Nanobody binder to the DUF7352 domain-containing protein from Nitrincola

The target is the DUF7352 domain-containing protein from Nitrincola; the sequence shown may be one domain of it.

Target sequence: MKTIRQVTLDAHKPVNELLLREGYRIVKTEFSLLNQSIVAWIEEPLRADLPLLPCFLKVIENSQPVPLVYEYVSSAFNPFESKAVHLFKVPESVARAEPTTLSAVA

Starting nanobody, numbered straight along the chain as shown: DVQLVESGGGSVQAGGSLRLSCAASGRSISEYNMAWFRQAPGKEREFVVAIQQSLDERSYADSVKGRFTISVDNAKDTVYLQMNSLKPEDTAVYYCAAFYWDQVTLETLFYWGLGTQVTVSS

Predicted starting complex, target first:
């Protein structure tokens, strides 16, 4: 048995950390006009015997430099600003070396 | 290819309401994100509202929030724009659009209607 859920990624975070069931797949992405970021559909096994794995995802604007170790996942296009954004998987060792969270001022 | 035909435009006094329709043919509107744009004389075409059906999300331009509502009837392949509390600055040709992002070609494909005139008098 499987499930698919939508996850909205934050384009302003240095990395988005997700906990996903082993055997997960990112099956589709789309640019959300409402949230101004990427939404990912993630397929996960409904198997309690499989572990949760950390998955580190970064939203990168078109034409920005991307480290070679990042794994390309998908792209989405903002049709009203005529620019693409790209989703990359960040290796865990790299993601944990930059333990920065989005700071809330209020 | 999808073909789009708008209707429901007309003249109305400020404060009035209109409901625009956009009938689709050729393909089901369930395959697309749908939007309304408008173009006033001497101005560039501007975004009014979109419905991203795959996300169940609606996005409105600030100038129309709270006054305009987009809706979809997938059984009739029709998109509607309910326009309430109309102002003279809403006067424009209104265009229906269908769009989607093609992840293979990395392009957004747009299909446009012919437009319907809305005139709001003081």
């Amino acid at each position: 048995m499987k499930t698919i859920r939508q996850v909205t990624l934050d384009a302003h975070k240095p990395v988005n950390e997700l906990l996903l069931r082993e055997g997960y797949r990112i099956v589709k992405t789309e640019f959300s006009l409402l949230n101004q970021s990427i939404v990912a559909w993630i397929e996960e096994p409904l198997r309690a015997d499989l572990p949760l794995l950390p998955c580190f995802l970064k939203v990168i604007e078109n034409s920005q430099p991307v480290p070679l170790v990042y794994e390309y996942v998908s792209s989405a296009f903002n049709p009203f600003e005529s620019k693409a954004v790209h989703l990359f998987k960040v290796p865990e060792s790299v993601a944990r070396a930059e333990p920065t969270t989005l700071s809330a001022v209020a | 290819d999808v073909q789009l035909v708008e209707s429901g435009g007309g003249s109305v006094q400020a404060g009035g309401s209109l409901r625009l329709s956009c009938a689709a043919s050729g393909r089901s509107i369930s395959e697309y994100n749908m939007a309304w744009f408008r173009q006033a004389p001497g101005k560039e075409r501007e975004f009014v509202v979109a419905i991203q059906q795959s996300l169940d999300e609606r996005s409105y331009a600030d100038s129309v929030k709270g006054r305009f509502t987009i809706s979809v009837d997938n059984a009739k392949d029709t998109v509607y724009l309910q326009m309430n509390s109309l102002k003279p600055e809403d006067t424009a040709v209104y265009y229906c659009a269908a769009f989607y992002w093609d992840q293979v070609t990395l392009e957004t494909l747009f299909y446009w209607g012919l437009g319907t005139q809305v005139t709001v008098s003081s």

Nothing here was measured in a lab: structures and outcomes alike are computed, each effect being called from how a structure prediction model scores the interface.

1. The first step makes one swap, W101M, in CDR3 of the starting design, which serves as the template. Trp101 lies against the target's Ala76 and Phe77. The swap is predicted to be tolerated, with no real change either way, so the template stays as it is. Met101 keeps the contact with Phe77 but loses Ala76, and the binder's Gln52 drops a hydrogen bond to the target's Glu30. Methionine is also large and hydrophobic, which may be why it can stand in for tryptophan.

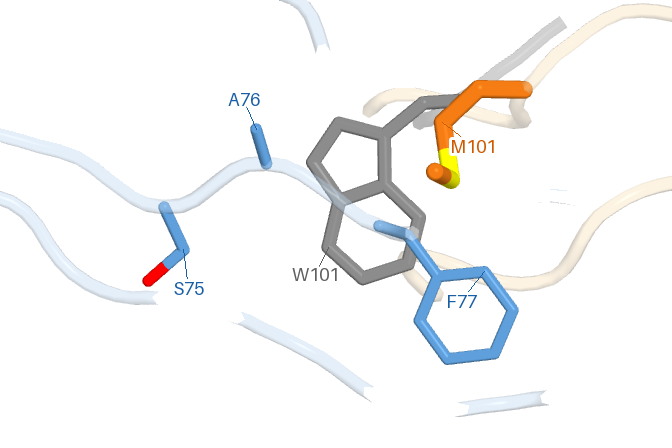
W101M in close-up, with the old side chain gray, the new one orange and the target's Ser75, Ala76 and Phe77 blue. These views use one predicted model apiece and draw its polar contacts as dashes; the text goes by what most predictions agree on, which may be fewer bonds.

2. Step 2 pairs two CDR2 swaps, L55I and R58H. Leu55 touches the target's Glu30, Ser32, Val39 and Trp41, while Arg58 only grazes its Leu34. The pair comes out behind in the prediction, and the template is kept. Ile55 holds all four of the old contacts and adds a hydrogen bond from its own backbone to the target's Gln6; His58 still only grazes Leu34. The contacts therefore don't explain the loss, and the two swaps can't be told apart.

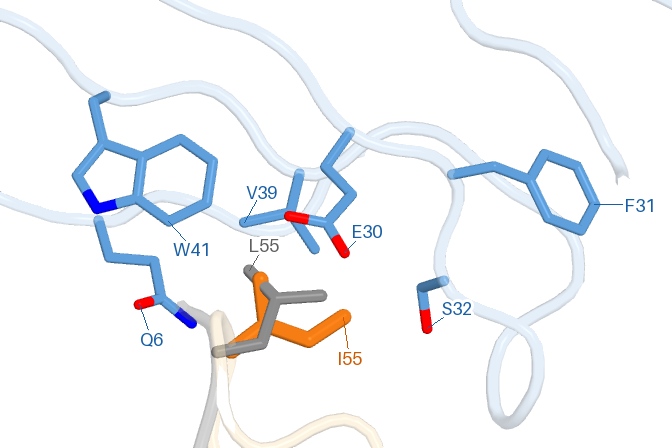
L55I in close-up, with the target's Gln6, Glu30, Phe31, Ser32, Val39 and Trp41.

3. Two CDR3 swaps come next, Y100R and T108P. Tyr100 has no steady contact with the target, and Thr108 rests on its Pro79. Together they are predicted to boost binding, and the double variant becomes the template. Pro108 now sits against the target's Phe77, which Arg100 just reaches. Nearby, Trp101 adds contact with Ala84, and Gln103 gains hydrogen bonds to Tyr72 and to the backbone of Ser75. On the other side of the ledger, Phe37 leaves Phe80 and Ser54 loses its hydrogen bond to Glu30. Proline's nonpolar ring probably suits Phe77, but the credit can't be divided between the swaps.

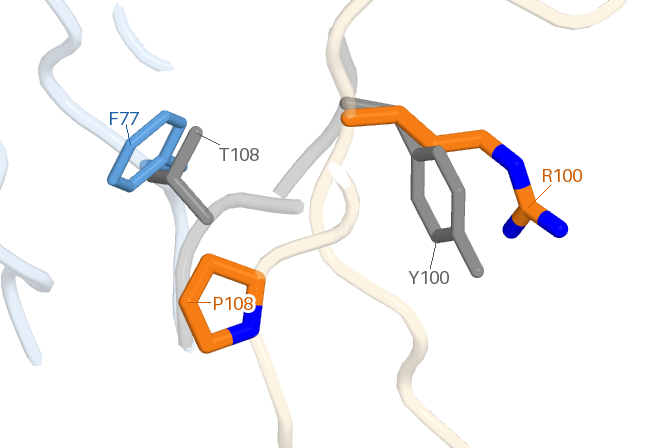
T108P and Y100R in close-up, the old binder laid onto the new pose, with the target's Phe77.

4. N33K in CDR1 is combined with L106W in CDR3. Asn33 hydrogen-bonds to the target's Glu30, and Leu106 lightly touches its Tyr72. The calculation strongly disfavors this pair, and the template is unchanged. The model no longer settles on a reliable pose, so new contacts can't be read. Lysine's positive charge should not in itself clash with Glu30; the much bulkier Trp106 may fit poorly, though neither swap is tested alone.

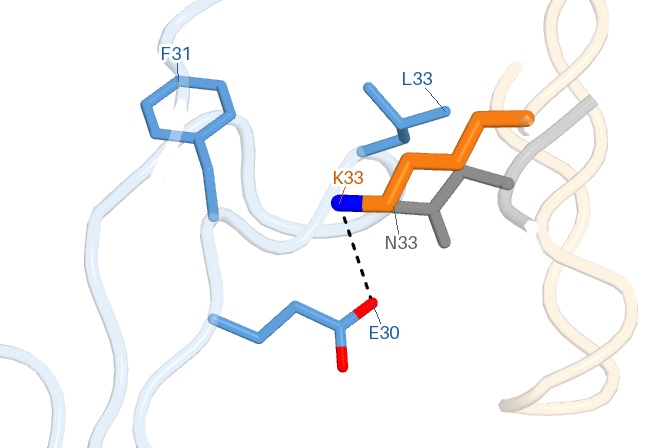
N33K in close-up, with the target's Glu30, Phe31 and Leu33.

5. Step 5 stays in CDR1 with Y32F and N33H. Tyr32 makes no steady contact with the target, and Asn33 has its hydrogen bond to Glu30. The prediction barely moves, and the template carries on without either swap. Phe32 is as uninvolved as Tyr32 was. His33 keeps the bond to Glu30, and the binder's Ser54 regains one to the same residue. Histidine is polar like asparagine, which probably accounts for the even result.

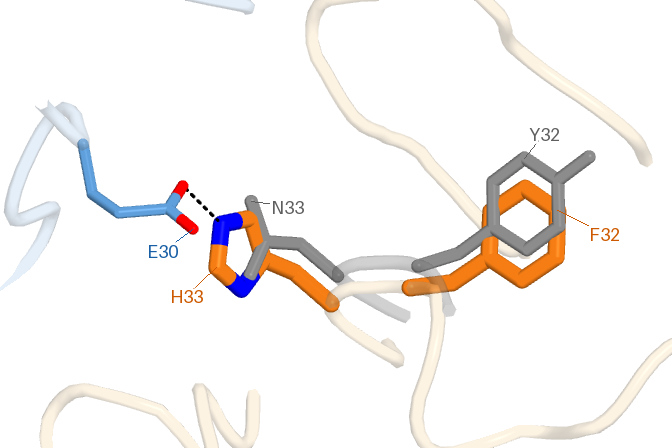
N33H and Y32F in close-up, with the target's Glu30.

6. Here N33Y in CDR1 is joined by Q52V in CDR2. Asn33 bonds to Glu30 as before; the side chain of Gln52 hydrogen-bonds to the backbone of the target's Phe31 and Leu33 and also lies against Leu33. The combination is predicted to diminish binding, and the template is retained. Tyr33 gains contacts, keeping Glu30 and adding Phe31 along with its backbone. Val52 touches Glu30 and Leu33 but makes no hydrogen bonds. A nonpolar valine can't replace the bonds of glutamine's side chain, a plausible cause, though the swaps are not separated.

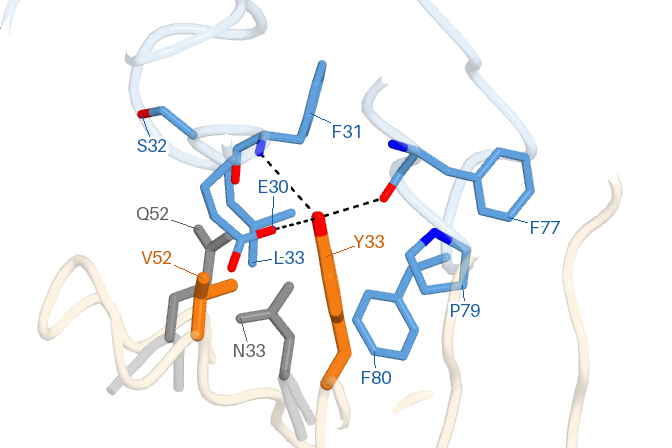
Q52V and N33Y in close-up, with the target's Glu30, Phe31, Ser32, Leu33, Phe77, Pro79 and Phe80.

7. L55D and R58F both fall in CDR2. Leu55 sits against the target's Glu30, Ser32, Val39 and Trp41, and Arg58 brushes Leu34. The pair is predicted to be severely damaging, and the template stands. No trustworthy pose remains from which to read contacts. A charged aspartate is probably a poor match for the hydrophobic Val39 and Trp41, but R58F may share the blame.

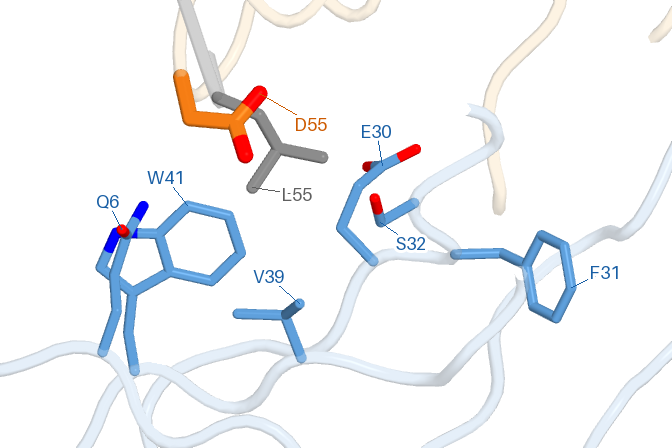
L55D in close-up, the variant laid onto the earlier design's pose, with the target's Gln6, Glu30, Phe31, Ser32, Val39 and Trp41.

8. Step 8 tries S59E in CDR2 with F99G in CDR3. Ser59 touches the target's Leu33 and hydrogen-bonds to the backbone of Leu34, while Phe99 covers Leu33, Phe77 and Pro79. This variant falls far behind in the prediction and is not carried forward. Again the modelled pose is too uncertain to give contacts. Glycine has no side chain with which to replace the phenylalanine ring, and glutamate brings charge towards Leu33; either could be at fault.

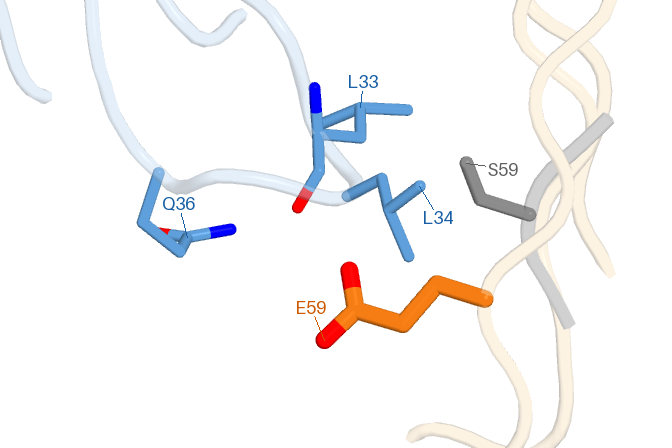
S59E in close-up, with the target's Leu33, Leu34 and Gln36.

9. A single CDR3 swap, Q103L, is tested next. Gln103 hydrogen-bonds to the target's Tyr72 and Ser74 and to the backbone of Ser75. The calculation disfavors the change, and Gln103 stays in the template. Leu103 has no steady contact with the target. Trp101 also loses Ser75 and Ala76, and Ser54 leaves Trp41, though Phe37 returns to Phe80 and Ser54 to its bond with Glu30. Leucine's side chain can't form hydrogen bonds, which likely explains much of the loss.

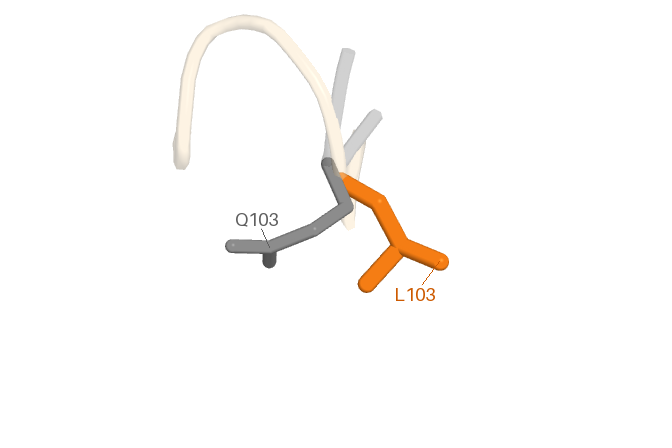
Q103L in close-up, the old binder laid onto the new pose, with no target residue close enough to be drawn.

10. N33I in CDR1 and S54N in CDR2 are made together. Asn33 hydrogen-bonds to the target's Glu30, and Ser54 lies against its Trp41. The pair is favored by the calculation and becomes the new template. Ile33 now sits against the target's Leu33 and Pro79, while Asn54 takes up a hydrogen bond to Glu30. A hydrophobic side chain suits Leu33 and Pro79, and polar Asn54 may make up for the lost bond to Glu30, but the gain belongs to the pair.

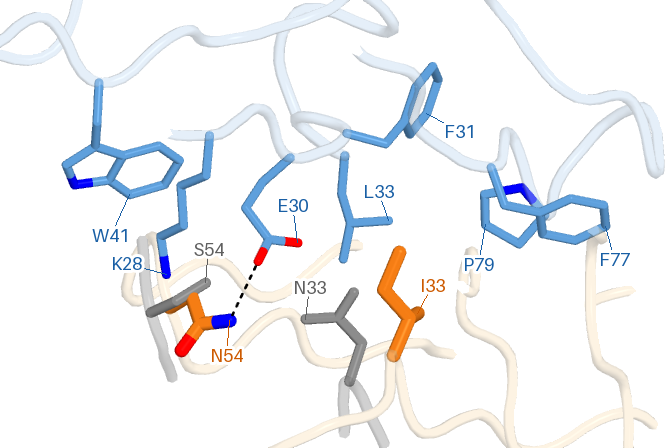
S54N and N33I in close-up, with the target's Lys28, Glu30, Phe31, Leu33, Trp41, Phe77 and Pro79.

11. R58F in CDR2 is matched with L106F in CDR3. Arg58 just meets the target's Leu34, and Leu106 rests on its Tyr72. A large loss is predicted, so the template keeps both original residues. The pose can't be relied on, and the new contacts are unknown. Phenylalanine is bulkier than leucine and may be too big at 106, but losing Arg58 could matter as much.

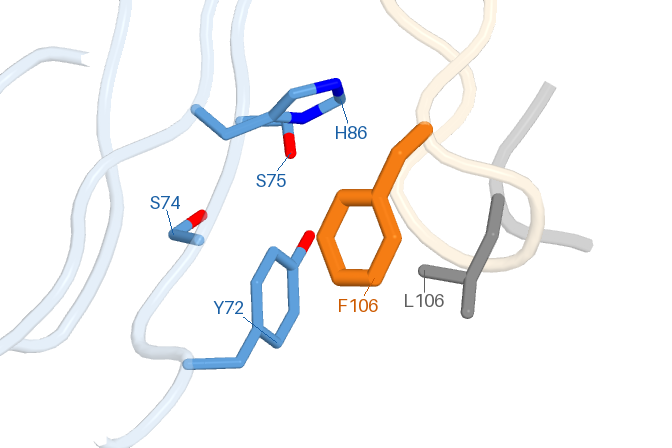
L106F in close-up, the variant laid onto the earlier design's pose, with the target's Tyr72, Ser74, Ser75 and His86.

12. The only swap in this step is A50L, in CDR2. Ala50 touches the target's Leu33. The change is predicted to be highly damaging, and Ala50 remains in the template. Leu50 keeps Leu33 and even adds Phe80, yet its neighbors suffer: Gln52 loses its hydrogen bond to Glu30, Ser59 its contact with Leu33, and Trp101 its contact with Ser75. The larger side chain probably crowds a place that suits a small one.

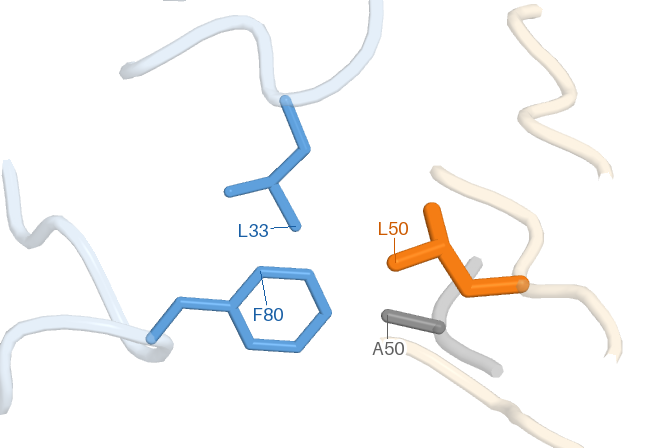
A50L in close-up, with the target's Leu33 and Phe80.

13. F110E, in CDR3, is also tested alone. Phe110 lies against the target's Phe77. The swap comes out ahead in the prediction and joins the template. Glu110 still touches Phe77, and the binder's Ile33 picks up the target's Phe31. These contacts hardly explain why a charged residue should do better than an aromatic one here, so the reason stays open.

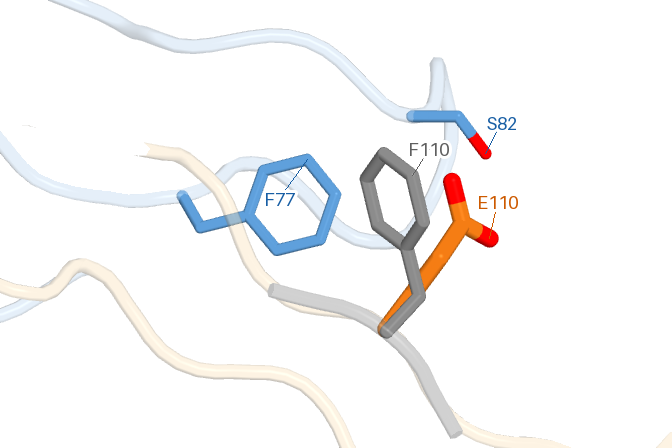
F110E in close-up, with the target's Phe77 and Ser82.

14. L55K returns to CDR2, this time as a lone swap. Leu55 touches the target's Ser32, Val39 and Trp41. Binding is predicted to be greatly diminished, and the template keeps its leucine. No dependable pose is left to show what Lys55 does. A positive charge next to hydrophobic Val39 and Trp41 is the likely trouble.

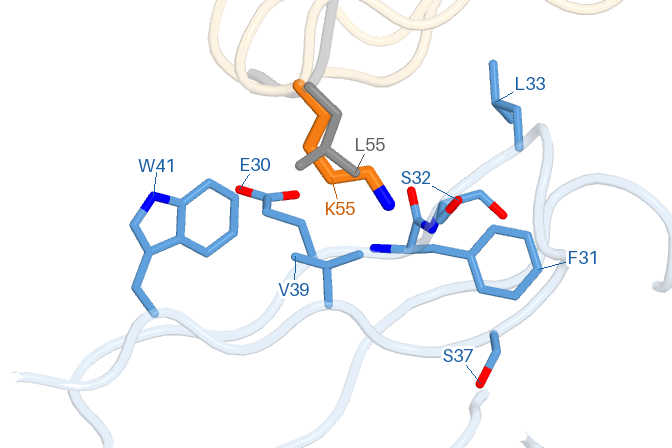
L55K in close-up, the variant laid onto the earlier design's pose, with the target's Glu30, Phe31, Ser32, Leu33, Ser37, Val39 and Trp41.

15. I33L in CDR1 comes with W101T in CDR3. Ile33 touches the target's Phe31, Leu33 and Pro79, and Trp101 covers Ser75, Ala76, Ala84 and His86. The pair is heavily disfavored by the calculation and is dropped. The binder's Leu33 now meets the target's Leu33 and Phe80. Thr101 hydrogen-bonds to Glu30, pairs through its backbone with Phe31 and Phe77, and touches Phe31 and Pro79, but all four of tryptophan's contacts are gone. Threonine is probably too small to replace them, though I33L may contribute.

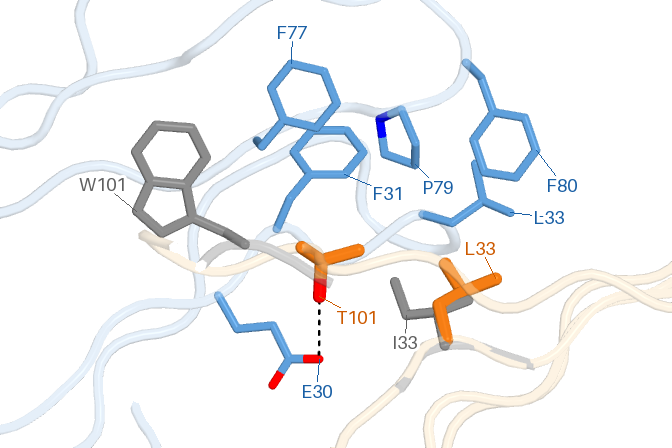
W101T and I33L in close-up, the old binder laid onto the new pose, with the target's Glu30, Phe31, Leu33, Phe77, Pro79 and Phe80.

16. D56N in CDR2 is paired with E107K in CDR3. Neither Asp56 nor Glu107 has a steady contact with the target. Both swaps are predicted to be tolerated, with no clear gain, and the template is left alone. Asn56 and Lys107 make no steady contact either, which fits the flat result even though the charge at 107 is reversed.

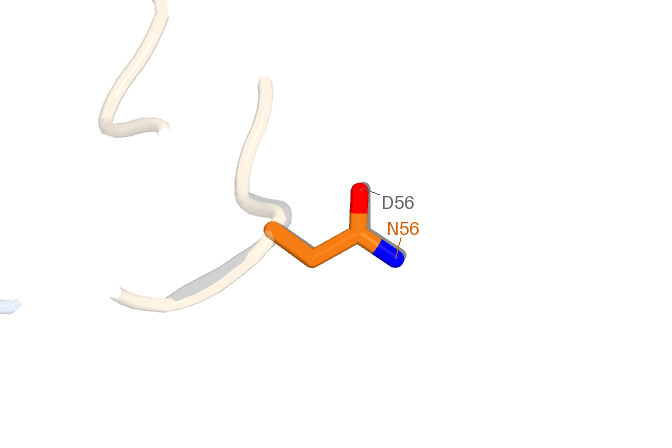
D56N in close-up, with no target residue close enough to be drawn.

The best design overall is the template from step 13, which carries N33I, S54N, Y100R, T108P and F110E and is predicted to be far better than the start.

Final sequence: DVQLVESGGGSVQAGGSLRLSCAASGRSISEYIMAWFRQAPGKEREFVVAIQQNLDERSYADSVKGRFTISVDNAKDTVYLQMNSLKPEDTAVYYCAAFRWDQVTLEPLEYWGLGTQVTVSS

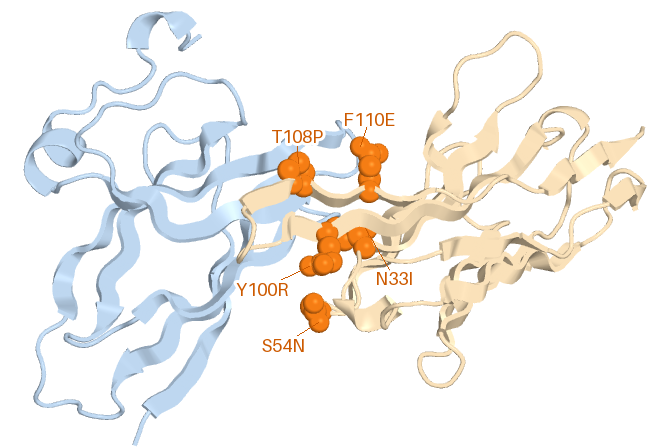
The whole final complex, target pale blue and binder pale orange, with the side chains that differ from the start as orange spheres.

What this target wants from a binder, as far as the predictions go, is hydrophobic contact framed by well-placed hydrogen bonds. Position 55 favors leucine against Val39 and Trp41: lysine alone fails badly, and aspartate and isoleucine also lose, each alongside a change at 58. Position 50 favors a small residue beside the target's Leu33. Position 101 favors a large hydrophobic side chain, since methionine matches tryptophan in the starting design, while threonine fails in company with I33L. Position 103 needs a polar side chain that can bond around Tyr72 and Ser74.

Other lessons are less certain because swaps came together. Isoleucine at 33, facing Leu33 and Pro79, and asparagine at 54, bonding to Glu30, are favored as a pair, as are Arg100 and Pro108. Gln52, Ser59 and Phe99 look worth keeping, as do Arg58 and Leu106, where every replacement tried sits in a losing pair. Glutamate at 110 is favored on its own, without a clear reason. Positions 32, 56 and 107 appear to matter little. The predictions advise against charge at 55, bulk at 50 and the loss of hydrogen bonding at 103.